# Fitting a nanobody to a helical face of a DUF6221 protein

The site on this Streptomyces DUF6221 family protein posed a problem of mixed chemistry. Its helices displayed tryptophans, alanines and leucines beside aspartates and arginines, so a binder had to cover nonpolar surface while leaving each nearby charge either paired or in water.

Target sequence: MTDIADFLRARYTEDRARVGQWHDLECDIHEHLGGDLAGAIAAAEMLSAVPGAVCSCGGPESVLADLDAKERIVNDFAEASRCWDPDPETWYEVADGCAAALHRALRLLAVPFAAHPDYDARWRP

Starting nanobody: QVQLVESGGGLVQPRGSLRLSCAASGFTEDPYLMSWYRQAPGKEREMVSTIVLFFRPENYSDSVKGRFTISRDNAKNTVYLHMNSLKPEDTAVYYCNARTESRRPWGQGTQVTVSS

Predicted structure:
Amino acid sequence: MTDIADFLRARYTEDRARVGQWHDLECDIHEHLGGDLAGAIAAAEMLSAVPGAVCSCGGPESVLADLDAKERIVNDFAEASRCWDPDPETWYEVADGCAAALHRALRLLAVPFAAHPDYDARWRP
Amino acid sequence: QVQLVESGGGLVQPRGSLRLSCAASGFTEDPYLMSWYRQAPGKEREMVSTIVLFFRPENYSDSVKGRFTISRDNAKNTVYLHMNSLKPEDTAVYYCNARTESRRPWGQGTQVTVSS
């Protein structure tokens, strides 16, 4: 069984590799190409191949920022020491609540990938 | 039916080692936490170690830190308790507990006896 955190990391890696294809339909690339979707995709791929390259729409930057935030959520929860460092007399109550909340957050983040063959139906929120 | 089955208990000499297993089956909700508890005769059940199934580090009671290690089989819902440097004070029935959003089942327990 794939760990939900590992599942999400894999999905975000895949999405990050494709981020250059995401652009606003109204951006300079799309307006210049006159609505040619294939041309717009090719231009976006060329821009994503050049480090630091951007277009005026901010589309790839917005997608990258979203992916960074989601990966940080997954990694911070997966390595969060705060859930594991409560008072010895109440640590299991704090750890339980923290773990339940983290698990629910990860299950919600996994919803967009429910059709993926590695998705576990037991994750459904 | 949701089931937790402990195994691996037995009689061991002081300073010996054992590995307990807790096999989970029948879960329709993903468990997020599994724990080992123990209960010595005449005493209340106490937490020994806990693992959140997707997070690190694990947690341990002070009485077992450095001697016991909890781990998970990545294949599925099986959790181990690796017990080293066993002492007569570790003699108890060891129970596995799991938690899902709606259920908190217990296993039937496995006896660990450390001869004095």

All structures and outcomes here were computed rather than measured, with each effect judged by comparing predicted interfaces. Residues are numbered sequentially along each chain, not by an antibody scheme. Every step modified the current lead, the best design up to that point, and residues belong to the nanobody unless identified as the target's.

## Step 1: Val52 to Leu and Asn59 to Thr

Next to the starting design, the variant with Val52 to Leu and Asn59 to Thr was predicted to bind far worse. In CDR2, Val52 had rested against target Trp84 and Ala99, and Asn59 against target Trp84 and Trp91. The variant could not be placed reliably. Leucine may have crowded the site, but the paired substitutions could not be judged separately.

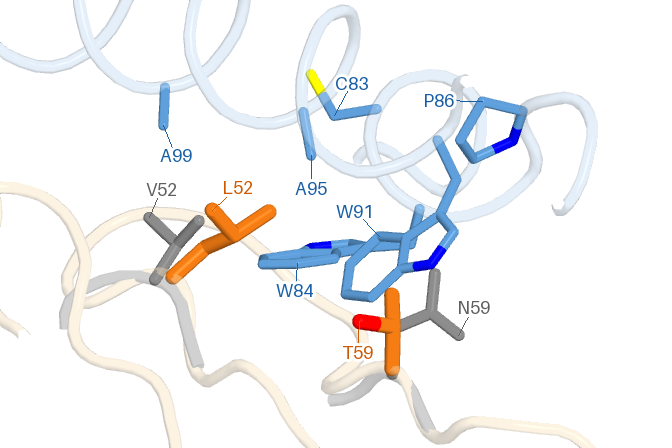
Val52 to Leu and Asn59 to Thr overlaid on the earlier pose near target Trp84, Trp91 and Ala99, with old side chains gray, new ones orange and target residues blue. Only one of the repeated predictions is pictured each time, with dashes for its possible hydrogen bonds; the text follows the consensus of the predictions, so the two can differ.

## Step 2: Asp30 to Ala

Following Asp30 to Ala, predicted binding was essentially unaltered. This CDR1 aspartate had formed hydrogen bonds to target His103 and Trp123 and a salt bridge to target Arg122. Alanine kept only the packing and backbone hydrogen bond with that arginine. The carboxylate's interactions perhaps just repaid the cost of taking it out of water. The starting design remained the current lead.

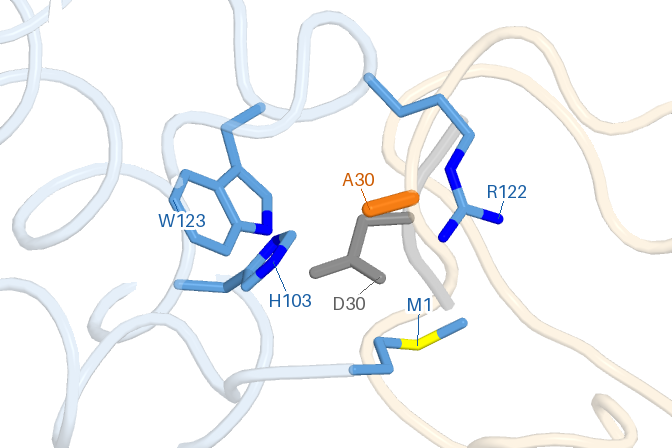
Asp30 to Ala beside target His103, Arg122 and Trp123.

## Step 3: Tyr32 to Ser and Glu101 to Trp

Tyr32 to Ser with Glu101 to Trp gave a large loss of predicted affinity. Tyr32 in CDR1 had hydrogen-bonded to target Asp96 and covered target Ala99, Ala100 and His103, while Glu101 in CDR3 had paired with target Arg104 and Arg107. No dependable complex emerged, and losing either the ring or the charge could have been responsible.

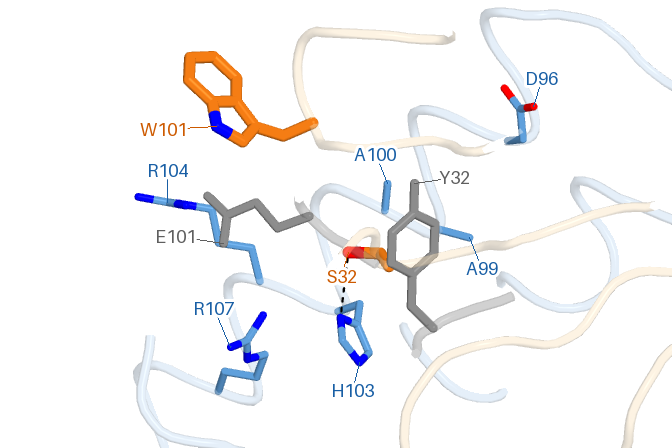
Tyr32 to Ser and Glu101 to Trp with target Asp96, His103, Arg104 and Arg107.

## Step 4: Arg104 to Asn

What the nanobody's Arg104 to Asn substitution did was reduce predicted binding. This CDR3 arginine had formed a salt bridge with target Asp96, which a short, neutral amide could not reproduce. The variant's placement was uncertain, so the bridge may have helped to orient this particular design.

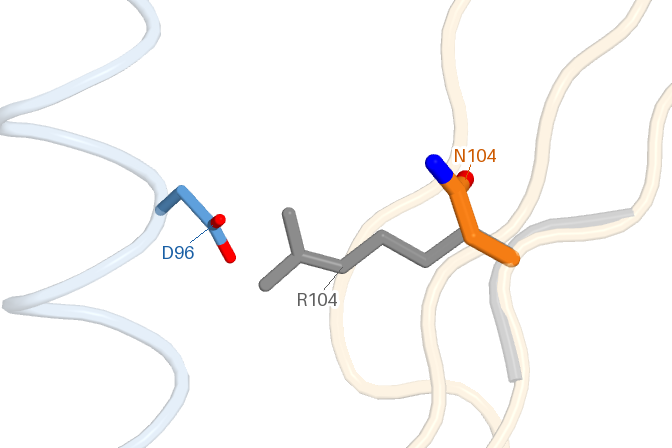
Nanobody Arg104 to Asn overlaid on the earlier pose near target Asp96.

## Step 5: Asp30 to Pro and Arg104 to Asn

For Asp30 to Pro with Arg104 to Asn, the computed verdict was a severely impaired binder. The salt bridges to target Arg122 and Asp96 were no longer possible, and no clear binding mode appeared. Proline restricts the backbone and lacks an amide hydrogen, so it may have disturbed CDR1 where alanine had not.

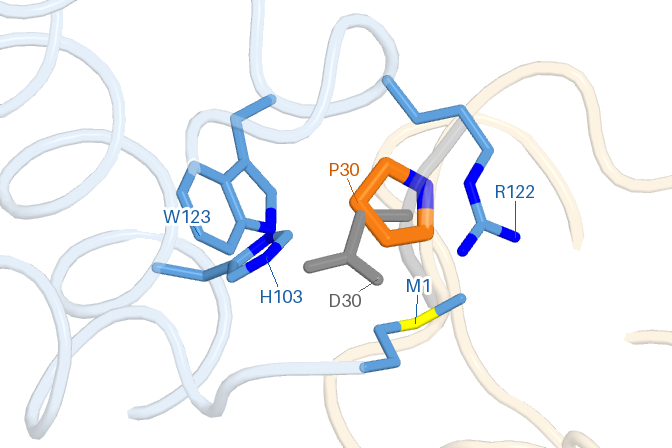
Asp30 to Pro near target His103, Arg122 and Trp123.

## Step 6: Glu29 to Lys and Val52 to Leu

The binder with Glu29 to Lys and Val52 to Leu was predicted to underperform the current lead by a wide margin. Glu29 had only grazed target Arg122, whereas Val52 had sat against target Trp84 and Ala99. The new contacts could not be determined. Leucine again came under suspicion, although a charge reversal near an arginine could also have hurt.

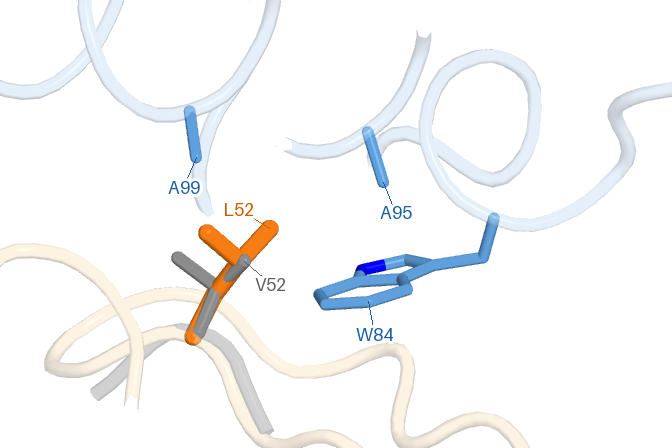
Val52 to Leu overlaid on the earlier pose among target Trp84, Ala95 and Ala99.

## Step 7: Asp30 to Ala and Phe55 to Leu

Next to the current lead, the variant with Asp30 to Ala and Phe55 to Leu was predicted to bind better. In CDR2, Phe55 had contacted target Phe77, Ala78 and Leu102. Leucine exchanged target Phe77 for target Trp84 and kept the rest. Ala30 retained its backbone bond to target Arg122, while framework Met47 lost contact with target Trp91.

Since Ala30 alone had been neutral, the gain probably came from leucine, whose smaller, branched side chain may have fitted this nonpolar patch more closely. Both substitutions were carried forward.

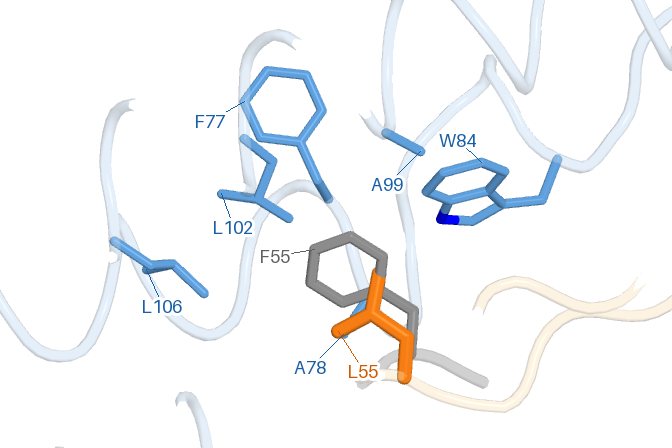
Phe55 to Leu among target Phe77, Ala78, Trp84 and Leu102.

## Step 8: Pro31 to Ile and Asn59 to Glu

Following Pro31 to Ile and Asn59 to Glu, modelled binding was reduced. Pro31 had brushed target His103 and Arg122, and isoleucine found no lasting partner. Asn59 now touched target Trp91, and glutamate added target Trp84. Elsewhere, Met47 regained target Trp91 and Asn74 reached target Met1, but Pro57 left target Trp84. A looser CDR1 or a charge pressed against aromatic rings might have outweighed the new contacts.

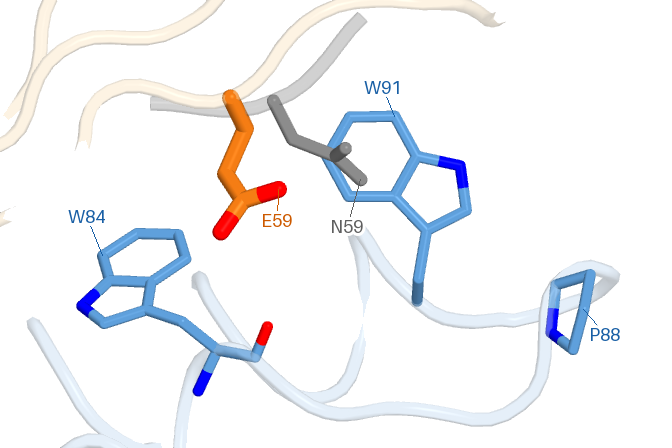
Asn59 to Glu near target Trp84, Pro88 and Trp91.

## Step 9: Tyr32 to Ile and Asn59 to Ile

Tyr32 to Ile with Asn59 to Ile brought a loss of predicted affinity. Ile32 still covered target Ala99, Ala100 and His103 but could not hydrogen-bond to target Asp96. Ile59 kept target Trp91 and added target Trp84. The missing hydroxyl was a plausible cause, though this step did not isolate it.

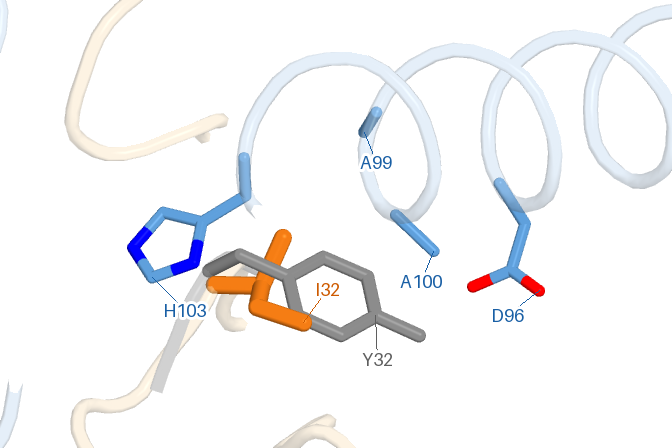
Tyr32 to Ile with target Asp96, Ala99, Ala100 and His103.

## Step 10: Tyr32 to Lys and Asn59 to Thr

The effect of Tyr32 to Lys with Asn59 to Thr was to reduce predicted binding sharply. Tyr32 had spanned the target helix from Asp96 to His103, and Asn59 had leaned on target Trp91. Lysine could in principle have paired with the aspartate, but no trustworthy arrangement was found. A flexible chain was perhaps a poor replacement for a flat ring.

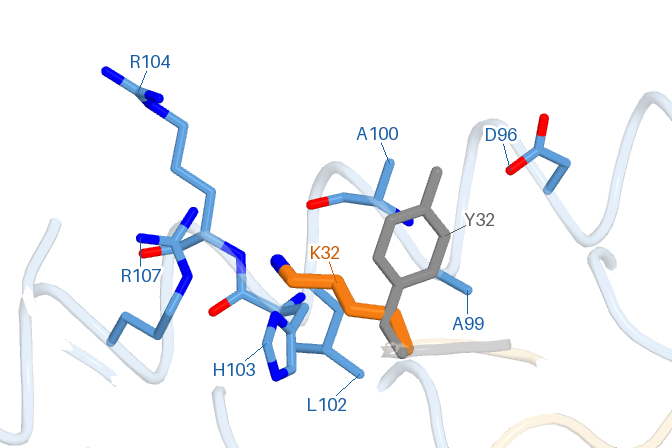
Tyr32 to Lys overlaid on the earlier pose near target Asp96, Ala99, Ala100 and His103.

## Step 11: Phe27 to Trp and Phe54 to Tyr

For Phe27 to Trp with Phe54 to Tyr, the prediction was a greatly impaired binder. Phe27 in CDR1 had only skimmed target Arg122, while Phe54 in CDR2 had nestled among target Ile4, Ala99, Leu102, His103 and Leu106. The variant had no well-defined position. Burying a hydroxyl in that largely nonpolar pocket may have been costly, or tryptophan may have distorted CDR1.

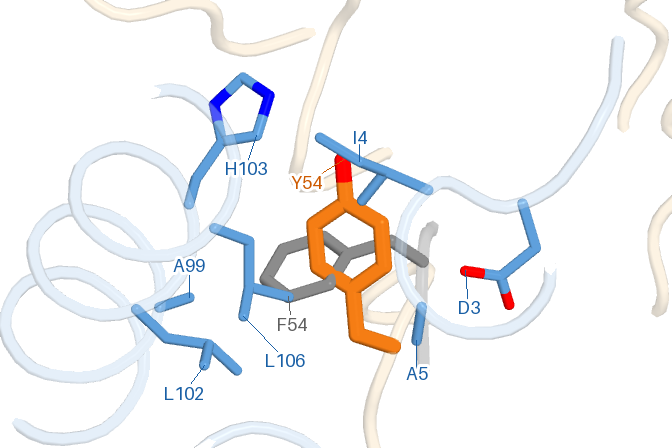
Phe54 to Tyr among target Ile4, Ala99, Leu102, His103 and Leu106.

## Step 12: Phe27 to Ser and Leu55 to Glu

The binder with Phe27 to Ser and Leu55 to Glu fell far short of the current lead in predicted binding. Leu55 had lain against target Ala78, Trp84 and Leu102, probably poor company for a carboxylate. The ring near target Arg122 was also gone, and without a credible complex neither explanation could be checked.

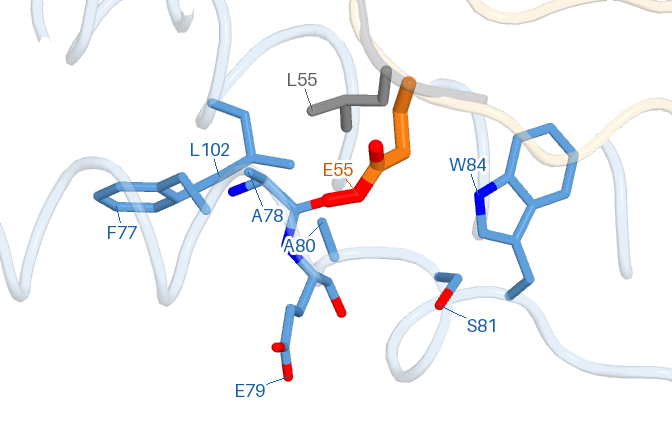
Leu55 to Glu near target Ala78, Glu79, Trp84 and Leu102.

## Step 13: Phe27 to Arg and Thr28 to Asn

Next to the current lead, the variant with Phe27 to Arg and Thr28 to Asn was expected to bind far worse. Both original residues had made only glancing contact with target Arg122, and the variant's pose was unresolved, so contacts did not explain the loss. Every replacement of Phe27 had accompanied a large drop, suggesting a role in shaping CDR1, but none was tested alone.

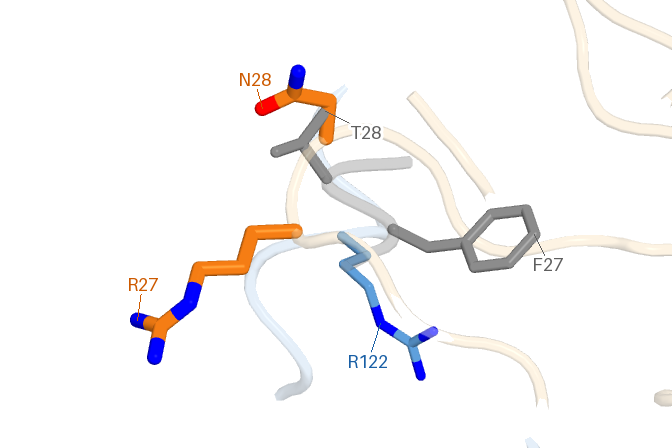
Phe27 to Arg and Thr28 to Asn beside target Arg122.

## Step 14: Pro57 to Ile

Following Pro57 to Ile, predicted binding was enhanced. This CDR2 position touched target Trp84 both before and after, so no new partner accounted for the gain. Isoleucine may have covered the indole ring more fully, or removing proline may have relaxed the loop. The substitution joined the current lead.

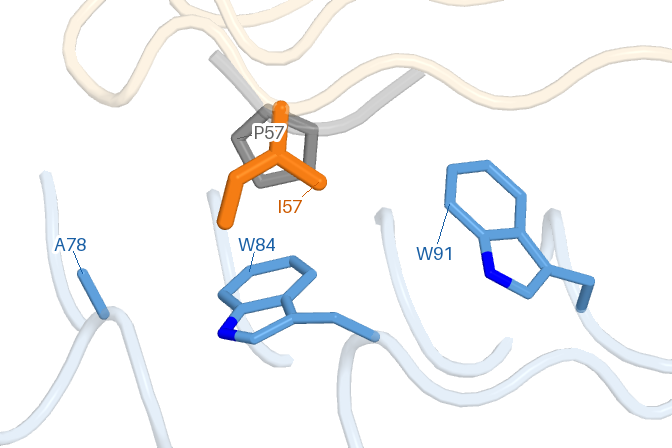
Pro57 to Ile with target Ala78, Trp84 and Trp91.

## Step 15: Leu33 to Met and Arg104 to Ser

Leu33 to Met with the nanobody's Arg104 to Ser produced a gain in predicted affinity. Leu33 in CDR1 had touched target Asp96, and the longer methionine also reached target Tyr92. Arg104 by now scarcely met target Asp96, and serine made no consistent contact, which may explain why the arginine was more dispensable than in step 4.

Glu101 also settled against target Arg104, while Arg99 in CDR3 lost its packing against target Asp96 but kept the salt bridge. Both substitutions were retained, with their separate contributions unknown.

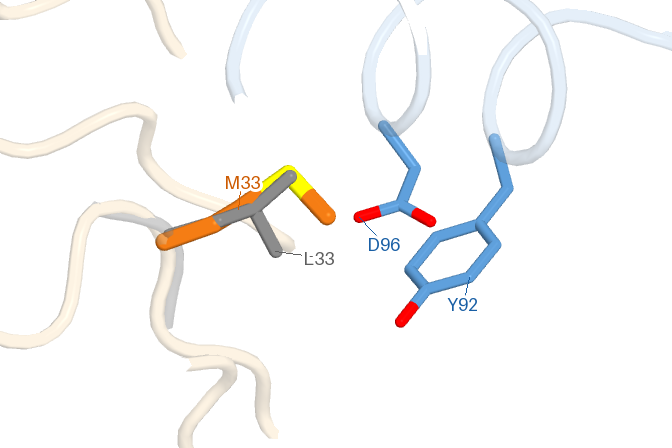
Leu33 to Met beside target Tyr92 and Asp96.

## Step 16: Val52 to Met

What Val52 to Met did was greatly reduce predicted binding. Valine had contacted target Trp84 and Ala99. Methionine kept the tryptophan and reached target Trp91 and Ala95, but left target Ala99, and Glu101 no longer lay against target Arg104. Together with the leucine variants, this suggested a space suited to a short side chain. Reaching more neighbors did not mean fitting better.

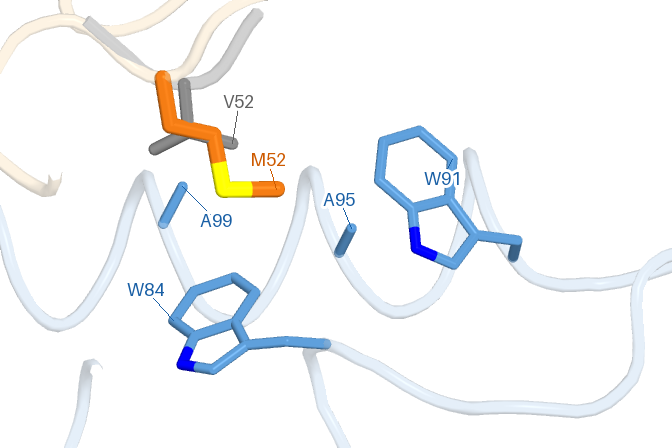
Val52 to Met among target Trp84, Trp91, Ala95 and Ala99.

## Step 17: Tyr32 to Leu and Arg99 to Leu

For Tyr32 to Leu with Arg99 to Leu, the computed verdict was a much weaker binder. Target Asp96 had received a hydrogen bond from Tyr32 and a salt bridge from Arg99, and leucine could supply neither. No convincing complex formed, possibly because covering that aspartate would have left its charge unpaired.

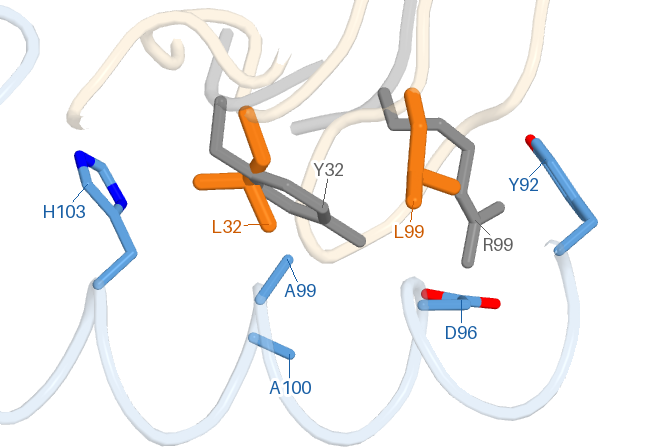
Tyr32 to Leu and Arg99 to Leu near target Tyr92, Asp96 and His103.

## Step 18: Val52 to Phe and Phe54 to Leu

The binder with Val52 to Phe and Phe54 to Leu was predicted to trail far behind the current lead. Its placement was too uncertain to interpret. Phenylalanine may have overfilled valine's space by target Trp84 and Ala99, while leucine may have underfilled the pocket lined by target Ile4, Leu102 and Leu106.

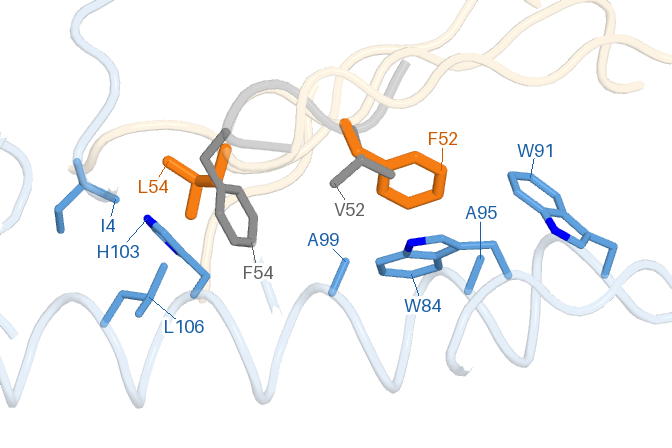
Val52 to Phe and Phe54 to Leu with target Ile4, Trp84, Ala99 and Leu106.

## The resulting design

The best design came from step 15 and combined Asp30 to Ala, Leu33 to Met, Phe55 to Leu, Pro57 to Ile and Arg104 to Ser. It was predicted to bind far better than the start, with moderate confidence in the modelled interface.

Final sequence: QVQLVESGGGLVQPRGSLRLSCAASGFTEAPYMMSWYRQAPGKEREMVSTIVLFLRIENYSDSVKGRFTISRDNAKNTVYLHMNSLKPEDTAVYYCNARTESRSPWGQGTQVTVSS

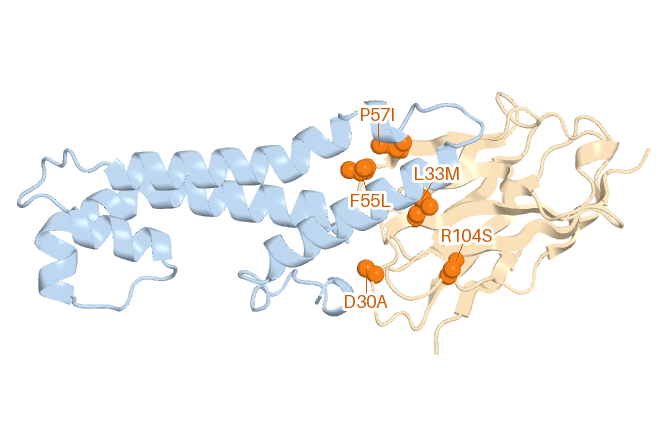
The whole final complex, with the target pale blue, the nanobody pale orange and side chains that differ from the start as orange spheres.

## What this target wants from a binder

The predictions favored a closely fitted, nonpolar CDR2. Phe54 occupied the pocket around target Ile4, Leu102 and Leu106, compact Val52 met target Trp84 and Ala99, and branched aliphatic side chains at 55 and 57 also lay against target Trp84. Thr50 and Asn59 covered target Trp91.

Around that core, the favored design gave the target's charges partners. Tyr32 and Arg99 engaged target Asp96, with Met33 alongside reaching target Tyr92, and Glu101 paired with target Arg104 and Arg107. Arg56 paired with target Asp3 and Asp6, and framework Arg72 and Lys76 met the target's N-terminus, although these positions were never varied. At position 30, alanine sufficed to keep the backbone bond to target Arg122.

The predictions argued most directly against a larger side chain at 52. On the weaker evidence of paired substitutions, they also discouraged replacing Tyr32, Phe54 or Phe27, putting proline at 30, and placing acidic side chains at 55 or 59 beside the target's tryptophans.